Researcher: The target is a DUF1214 domain-containing protein from Flavobacteriaceae.

Target sequence: MTQAPKGAGSQYITATKDSEGQWLNGSNTYMMEIPPNVPETNFWSVILYDAKYHSMVLNEQYKWGVNSNIEGIQQEKDGSIKPYFSPEKPNGVADKNWIQTNHKQAYFVWFRVYGPKESWYDNSWVLPNIEKK

Starting minibinder: GPKPLEVPFLASDGESEALLLSKEDVRRVLDSVEKDGSATVRVEVSKGTYDIVFPEEKYRKHLIVVLRRFLQ

Structure prediction before any mutation:
Amino acid sequence: MTQAPKGAGSQYITATKDSEGQWLNGSNTYMMEIPPNVPETNFWSVILYDAKYHSMVLNEQYKWGVNSNIEGIQQEKDGSIKPYFSPEKPNGVADKNWIQTNHKQAYFVWFRVYGPKESWYDNSWVLPNIEKK
Amino acid sequence: GPKPLEVPFLASDGESEALLLSKEDVRRVLDSVEKDGSATVRVEVSKGTYDIVFPEEKYRKHLIVVLRRFLQ
């Protein structure tokens, strides 16, 4: 036996491109819409990985993602959560919803649910594509 | 409930992974204990030890700051 399962009891989606099929680039501003009622029994997370090294993105925030355990993360009226990925914080975006990226740095995004529920598997809950702003 | 820290890393099999750490399970954090030309953070937990190897020192330094804050 060589290793225990990493992320046992979890499911994920990886994104390297935006909704227009372009590689995610740290110079751009992107928004991810996470609809309400994410099918998790524990928590969900969004992590940004450096595309070259597959390590965390480095930034002045010392922060490589957001997750459902963050108290006070800003929700939309419908309960959705909109993380933003950009080198500068966009106007009107809460600090807790912003992950700082680096100019010209390629990265990819892991969205993970821990303790996935039925609506993950039957696709009644769907994560939209990342949108460039 | 306890809020784990997800530490992204590249596993030895080439897969992107995330280590979940709980504050109460971490016994000790060491950096550079096992230097062999790589940038390493060692995390000792109740069930064992994780060695997280980074391509460059700046990632190791970054993780150490995050871990120290997480464990405060």

Modeller: Every structure and every effect on binding discussed here is a computed prediction, not a measurement.

Researcher: What happens with p.Ser16Thr and p.Ala18Ile, in the binder's second strand?

Modeller: The pair is predicted to be helpful and becomes the reference. Thr16 keeps serine's hydrogen bond to target His54 and its packing against Tyr49 and Trp110, while also reaching Phe108. Ile18 rests on target Ile47, which alanine only grazed. Both branched side chains suit a strand and may cover this greasy surface better, but their contributions can't be separated.

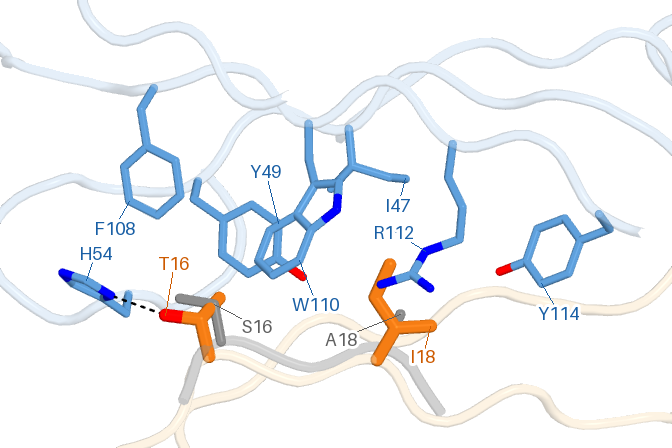
Swaps p.Ser16Thr and p.Ala18Ile near target Ile47, Tyr49, His54, Phe108 and Trp110, with old side chains gray, new ones orange and target residues blue. Throughout, dashed lines are the polar contacts of just the one model drawn; the text goes by what most predictions agree on, which may be fewer bonds.

Researcher: And p.Thr16Leu, with p.Val66Met in the second helix?

Modeller: That scores far below the reference. Leu16 reaches the same aromatic rings but has no hydroxyl to bond with target His54. Met66 keeps target Trp64 and loses Tyr62. The binder's Glu17 also gives up its backbone hydrogen bond to target Tyr49. Either swap could be responsible.

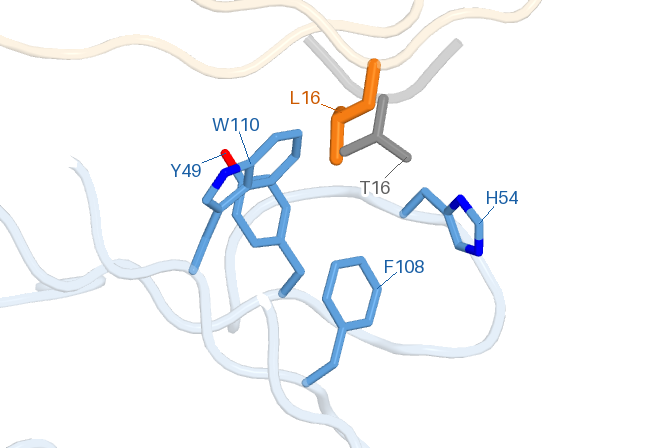
Swap p.Thr16Leu with target Tyr49, His54, Phe108 and Trp110.

Researcher: How about p.Phe54Leu and p.Arg69Ile?

Modeller: This is expected to be a much weaker binder. The binder's loop residue Phe54 lies against target Ser55 and Met56, whereas the smaller leucine finds no lasting partner. Ile69, in the second helix, still touches target Tyr62 as arginine did. The missing ring is a plausible cause, though it isn't tested alone.

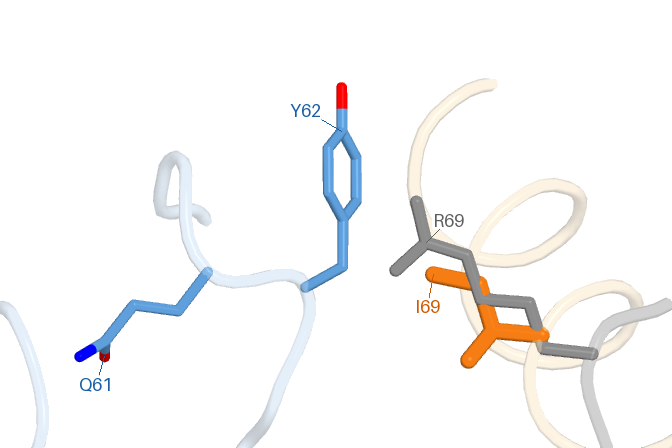
Swap p.Arg69Ile with target Gln61 and Tyr62.

Researcher: What does p.Tyr59Glu do in that helix?

Modeller: It is predicted to be harmful. The binder's Tyr59 hydrogen-bonds to target Asp50 and fits against Tyr53, Ser55 and Leu58. Glutamate retains only Leu58. It probably suffers both from lacking the ring and from bringing a negative charge near an aspartate.

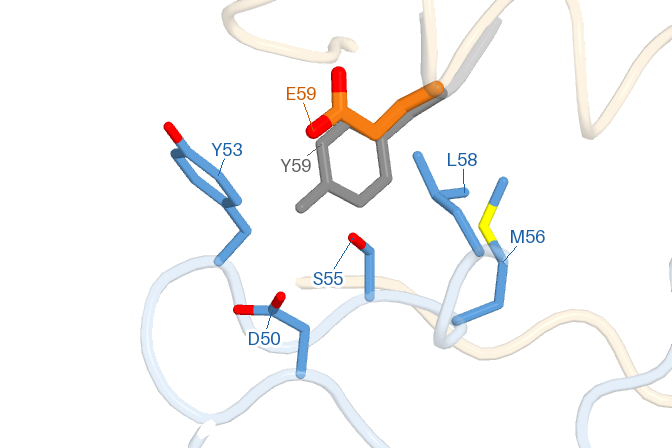
Swap p.Tyr59Glu with target Asp50, Tyr53, Ser55, Met56 and Leu58.

Researcher: And p.Leu63Asn, one helical turn along?

Modeller: It scores far below the reference. Leu63 sits against target Met56, and with asparagine the binder has no reliable placement. A polar amide is presumably a poor partner for this hydrophobic spot.

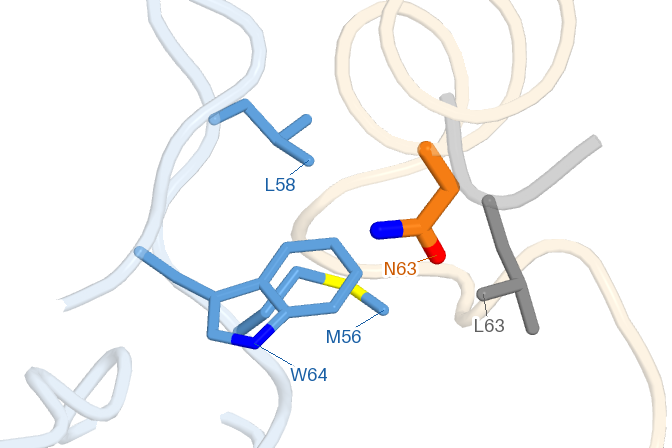
Swap p.Leu63Asn, laid onto the earlier pose, with target Met56, Leu58 and Trp64.

Researcher: What about p.Arg69Pro?

Modeller: We expect a weaker binder. Arginine leans on target Tyr62, while proline holds no stable contact. At the other end of the binder chain, Lys3 loses its hydrogen bond to target Asn69 and its salt bridge to Glu71. Proline lacks a backbone NH, so it may also distort the helix.

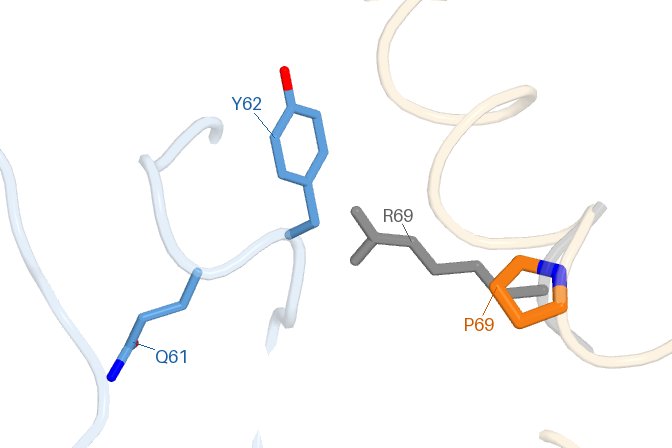
Swap p.Arg69Pro with target Gln61 and Tyr62.

Researcher: How does p.Ile18Val compare?

Modeller: It is predicted to be harmless, scoring about level with the reference, which keeps isoleucine. The shorter valine only brushes target Ile47, Tyr49, Arg112 and Tyr114. Isoleucine's closer fit against Ile47 therefore seems to add little.

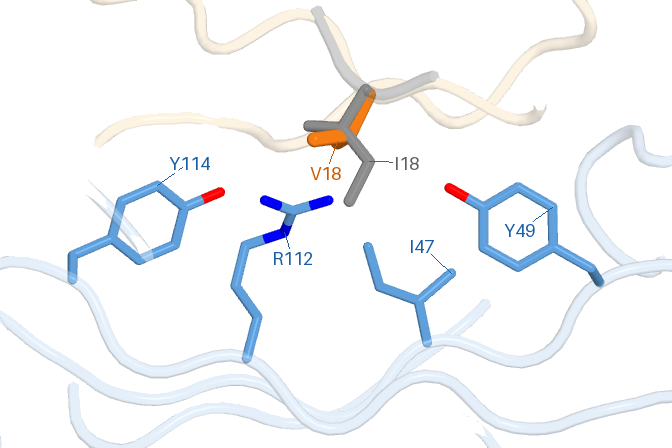
Swap p.Ile18Val with target Ile47, Tyr49, Arg112 and Tyr114.

Researcher: What comes of p.Glu56Arg with p.Val66Ala?

Modeller: Together they are predicted to be very harmful. The binder's loop residue Glu56 packs against and hydrogen-bonds to target Tyr53, and arginine does neither. The binder also docks differently: Val66 lay on target Tyr62 and Trp64, but Ala66 meets Leu58 and Asn59 and makes a backbone hydrogen bond to Tyr62. Weakening separate anchors at once may let the binder shift.

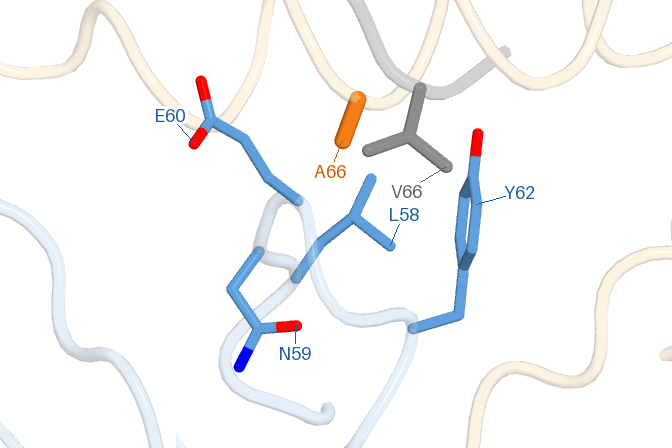
Swap p.Val66Ala, the old binder laid onto the new pose, with target Leu58, Asn59, Glu60 and Tyr62.

Researcher: And p.Glu6Leu, in the first strand?

Modeller: That is expected to be a far weaker binder. Glu6 hydrogen-bonds to target Ser45 and Tyr114, makes a backbone hydrogen bond to Trp64, and packs against Phe43, Ile47 and Tyr114. Leucine keeps just the packing on Phe43 and Ile47, and the binder's Lys3 again loses its polar links. Despite the hydrophobic surroundings, this site appears to need a hydrogen-bond acceptor.

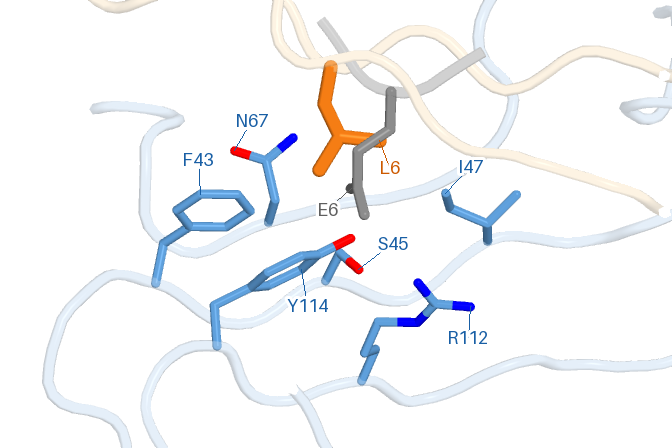
Swap p.Glu6Leu with target Phe43, Ser45, Ile47 and Tyr114.

Researcher: What about p.Leu10Gln in that strand, with p.His62Arg in the second helix?

Modeller: This combination scores above the reference and replaces it. Leu10 lay against target His54; glutamine instead packs on Tyr53 and hydrogen-bonds to its backbone. Nearby, the binder's Glu15 gains a hydrogen bond to His54, and Thr16 switches its bond to that residue's backbone. Arg62 keeps histidine's packing on target Leu58 and Tyr62, adds Met56 and bonds to the backbone of Asn59. This round alone can't assign the credit.

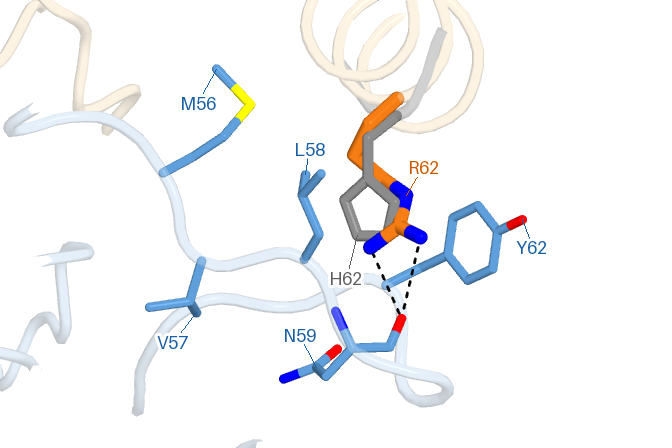
Swap p.His62Arg with target Met56, Leu58, Asn59 and Tyr62.

Researcher: How do p.Gly14Asn and p.Arg69Phe fare?

Modeller: They score far below the new reference, and the predicted docking becomes uncertain. Gly14, in the second strand, only skims target Tyr53 and His54, while Arg69 rests on Tyr62. Asparagine might crowd the target loop or strain a backbone shape that glycine allows, but phenylalanine could equally be at fault.

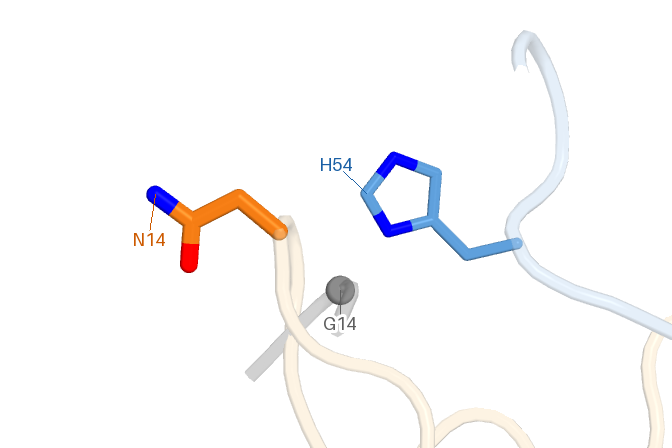
Swap p.Gly14Asn with target His54.

Researcher: And p.Glu6Val with p.Pro8Gly?

Modeller: The pair is predicted to be severely harmful. No trustworthy complex emerges. Valine cannot reproduce Glu6's hydrogen bonds to target Ser45 and Tyr114, and glycine removes the proline ring that nestles among target Ile47, Met56 and Trp64. The first strand probably loses both grip and stiffness.

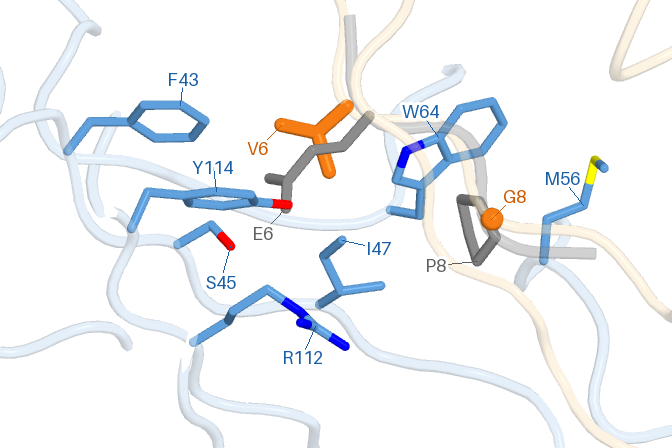
Swaps p.Glu6Val and p.Pro8Gly, laid onto the earlier pose, with target Ser45, Ile47, Met56, Trp64 and Tyr114.

Researcher: What of p.Pro55Phe and p.Arg69Leu?

Modeller: This is expected to be a much weaker binder. The binder's Pro55 lies on target Tyr53 and its Arg69 on Tyr62, but the variant can't be placed with confidence. Proline may shape the loop before the second helix, though without new contacts to inspect, the cause stays open.

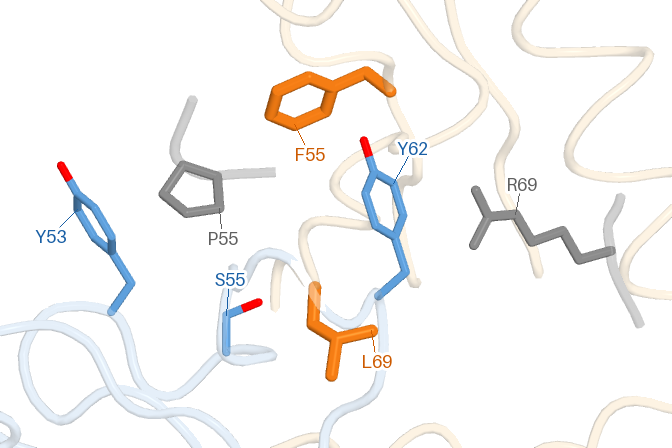
Swaps p.Pro55Phe and p.Arg69Leu, laid onto the earlier pose, with target Tyr53, Ser55 and Tyr62.

Researcher: How about p.Glu6Asp with p.Leu63Met?

Modeller: The variant scores far below the reference. Aspartate keeps the charge and the bonds to target Ser45 and Trp64, but no longer reaches Tyr114. Met63 touches target Met56, as leucine did. The binder's Glu15 and Thr16 also lose their hydrogen bonds to target His54. The shorter acid is a likely culprit, although methionine isn't cleared.

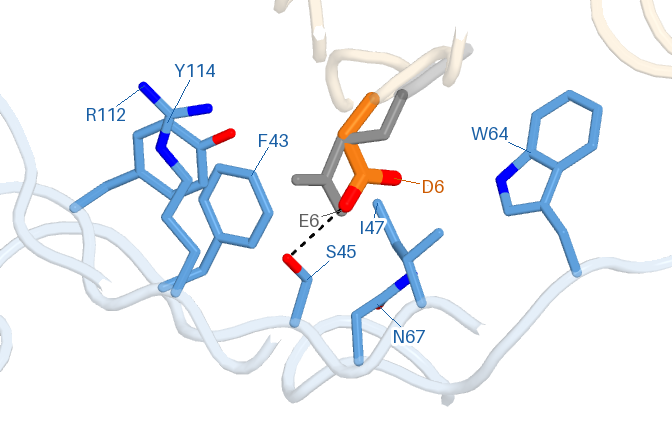
Swap p.Glu6Asp with target Ser45, Ile47, Trp64 and Tyr114.

Researcher: And p.Gly14Gln with p.Val66Ala?

Modeller: These are predicted to be strongly harmful. Gln14 scarcely meets target His54, and Ala66 still touches target Trp64, as valine does. Elsewhere, the binder's Val7 leaves Trp64 and Glu15 loses its bond to His54. The contacts at the swapped positions don't explain so large a drop.

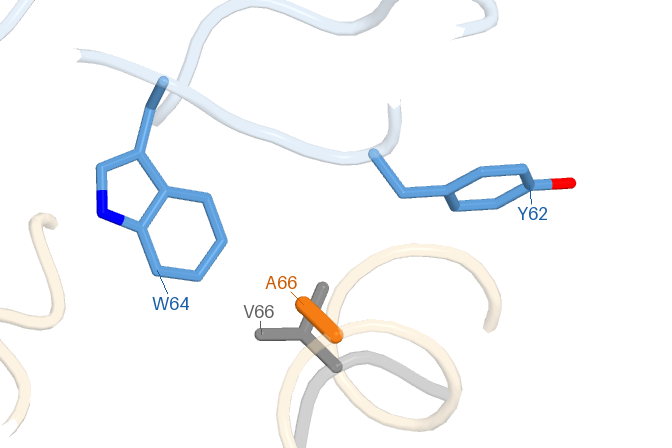
Swap p.Val66Ala with target Tyr62 and Trp64.

Researcher: What if p.Val66Ala comes with p.Tyr59Trp?

Modeller: That also scores far below the reference. Tryptophan covers much the same patch as tyrosine, but trades the hydrogen bond to target Asp50 for one to the backbone of Met56. Ala66 stays on target Trp64, while the binder's Val7 again leaves it. Every variant carrying Ala66 drops sharply, which suggests valine's bulk matters, but each has another swap too.

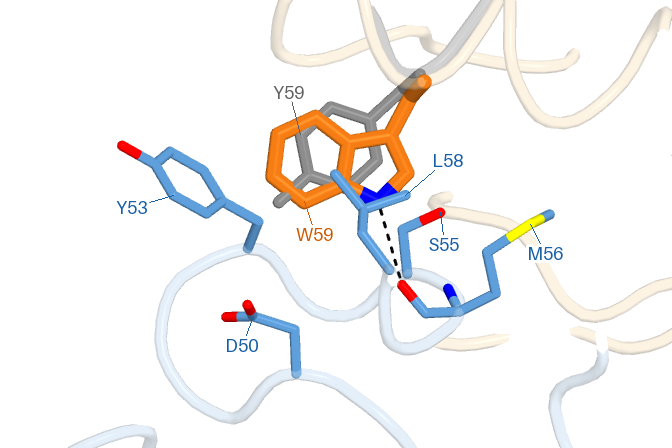
Swap p.Tyr59Trp with target Asp50, Tyr53, Ser55, Met56 and Leu58.

Researcher: What does p.Arg62His do, restoring the starting residue?

Modeller: It is expected to be a stronger binder and becomes the reference. Histidine packs against target Leu58, Asn59 and Tyr62, giving up arginine's contact with Met56 and its bond to the Asn59 backbone. The contacts don't explain the gain, though a compact ring may cost less to hold still. This design differs from the first round's only by p.Leu10Gln, so glutamine earns the credit for the earlier paired improvement.

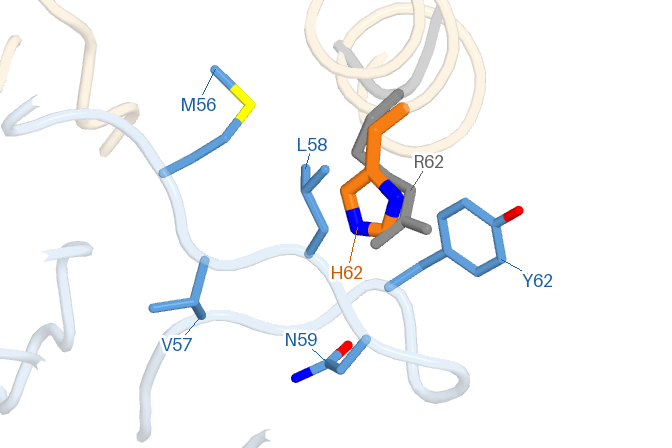
Swap p.Arg62His with target Met56, Leu58, Asn59 and Tyr62.

Researcher: And p.Glu6Tyr?

Modeller: It is predicted to be very harmful. Tyrosine lies against target Phe43 and Asn67, abandoning glutamate's hydrogen bonds to Ser45, Tyr114 and Trp64. The binder's Leu20 also loses contact with target Tyr114. A hydroxyl on a bulky ring apparently can't stand in for the carboxylate.

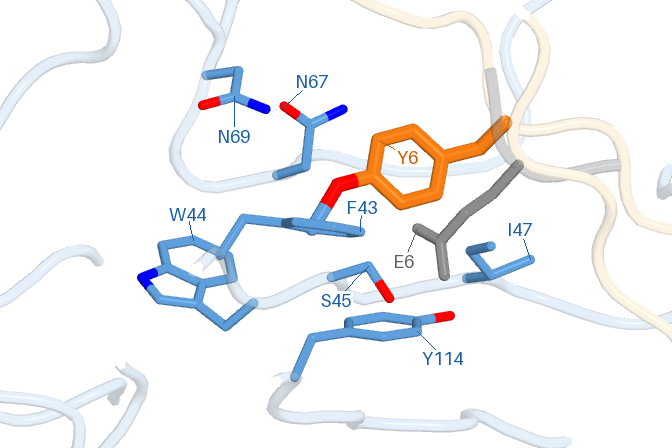
Swap p.Glu6Tyr with target Phe43, Ser45, Asn67 and Tyr114.

Researcher: Which design comes out best overall?

Modeller: The one carrying p.Leu10Gln, p.Ser16Thr and p.Ala18Ile. It is expected to be a much stronger binder than the start, and its interface is predicted with confidence.

Final sequence: GPKPLEVPFQASDGETEILLLSKEDVRRVLDSVEKDGSATVRVEVSKGTYDIVFPEEKYRKHLIVVLRRFLQ

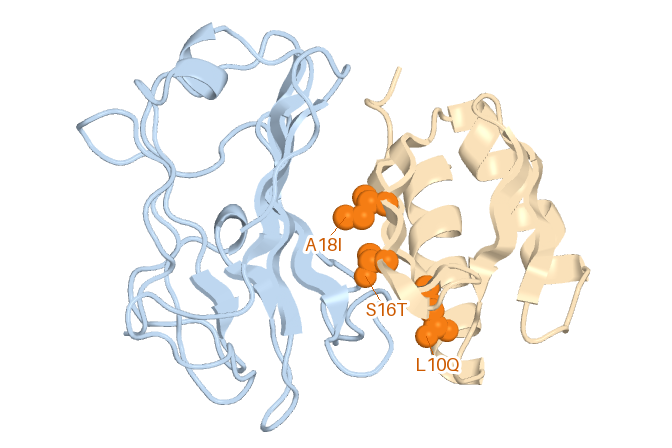
The whole final complex, with the target pale blue, the binder pale orange and side chains that differ from the start as orange spheres.

Researcher: What does this target want from a binder?

Modeller: The predictions favor precise hydrogen bonds set among hydrophobic contacts. On the binder's strands, they favor glutamate at 6, reaching both target Ser45 and Tyr114, and glutamine at 10, bonding to the backbone of target Tyr53. Threonine at 16 offers a hydroxyl beside target His54, and either isoleucine or valine serves at 18, near target Ile47.

On the second helix, they favor tyrosine at 59 for target Asp50, histidine over arginine at 62, and hydrophobic leucine at 63 for target Met56. Val66 and Arg69 cover target Tyr62, with Val66 also on Trp64. The binder's Pro8, Gly14, Phe54, Pro55, Glu56 and Val66 look worth keeping, though they change only in paired swaps.

The predictions argue against hydrophobic or aromatic residues at binder position 6, glutamate at 59, asparagine at 63 and proline at 69.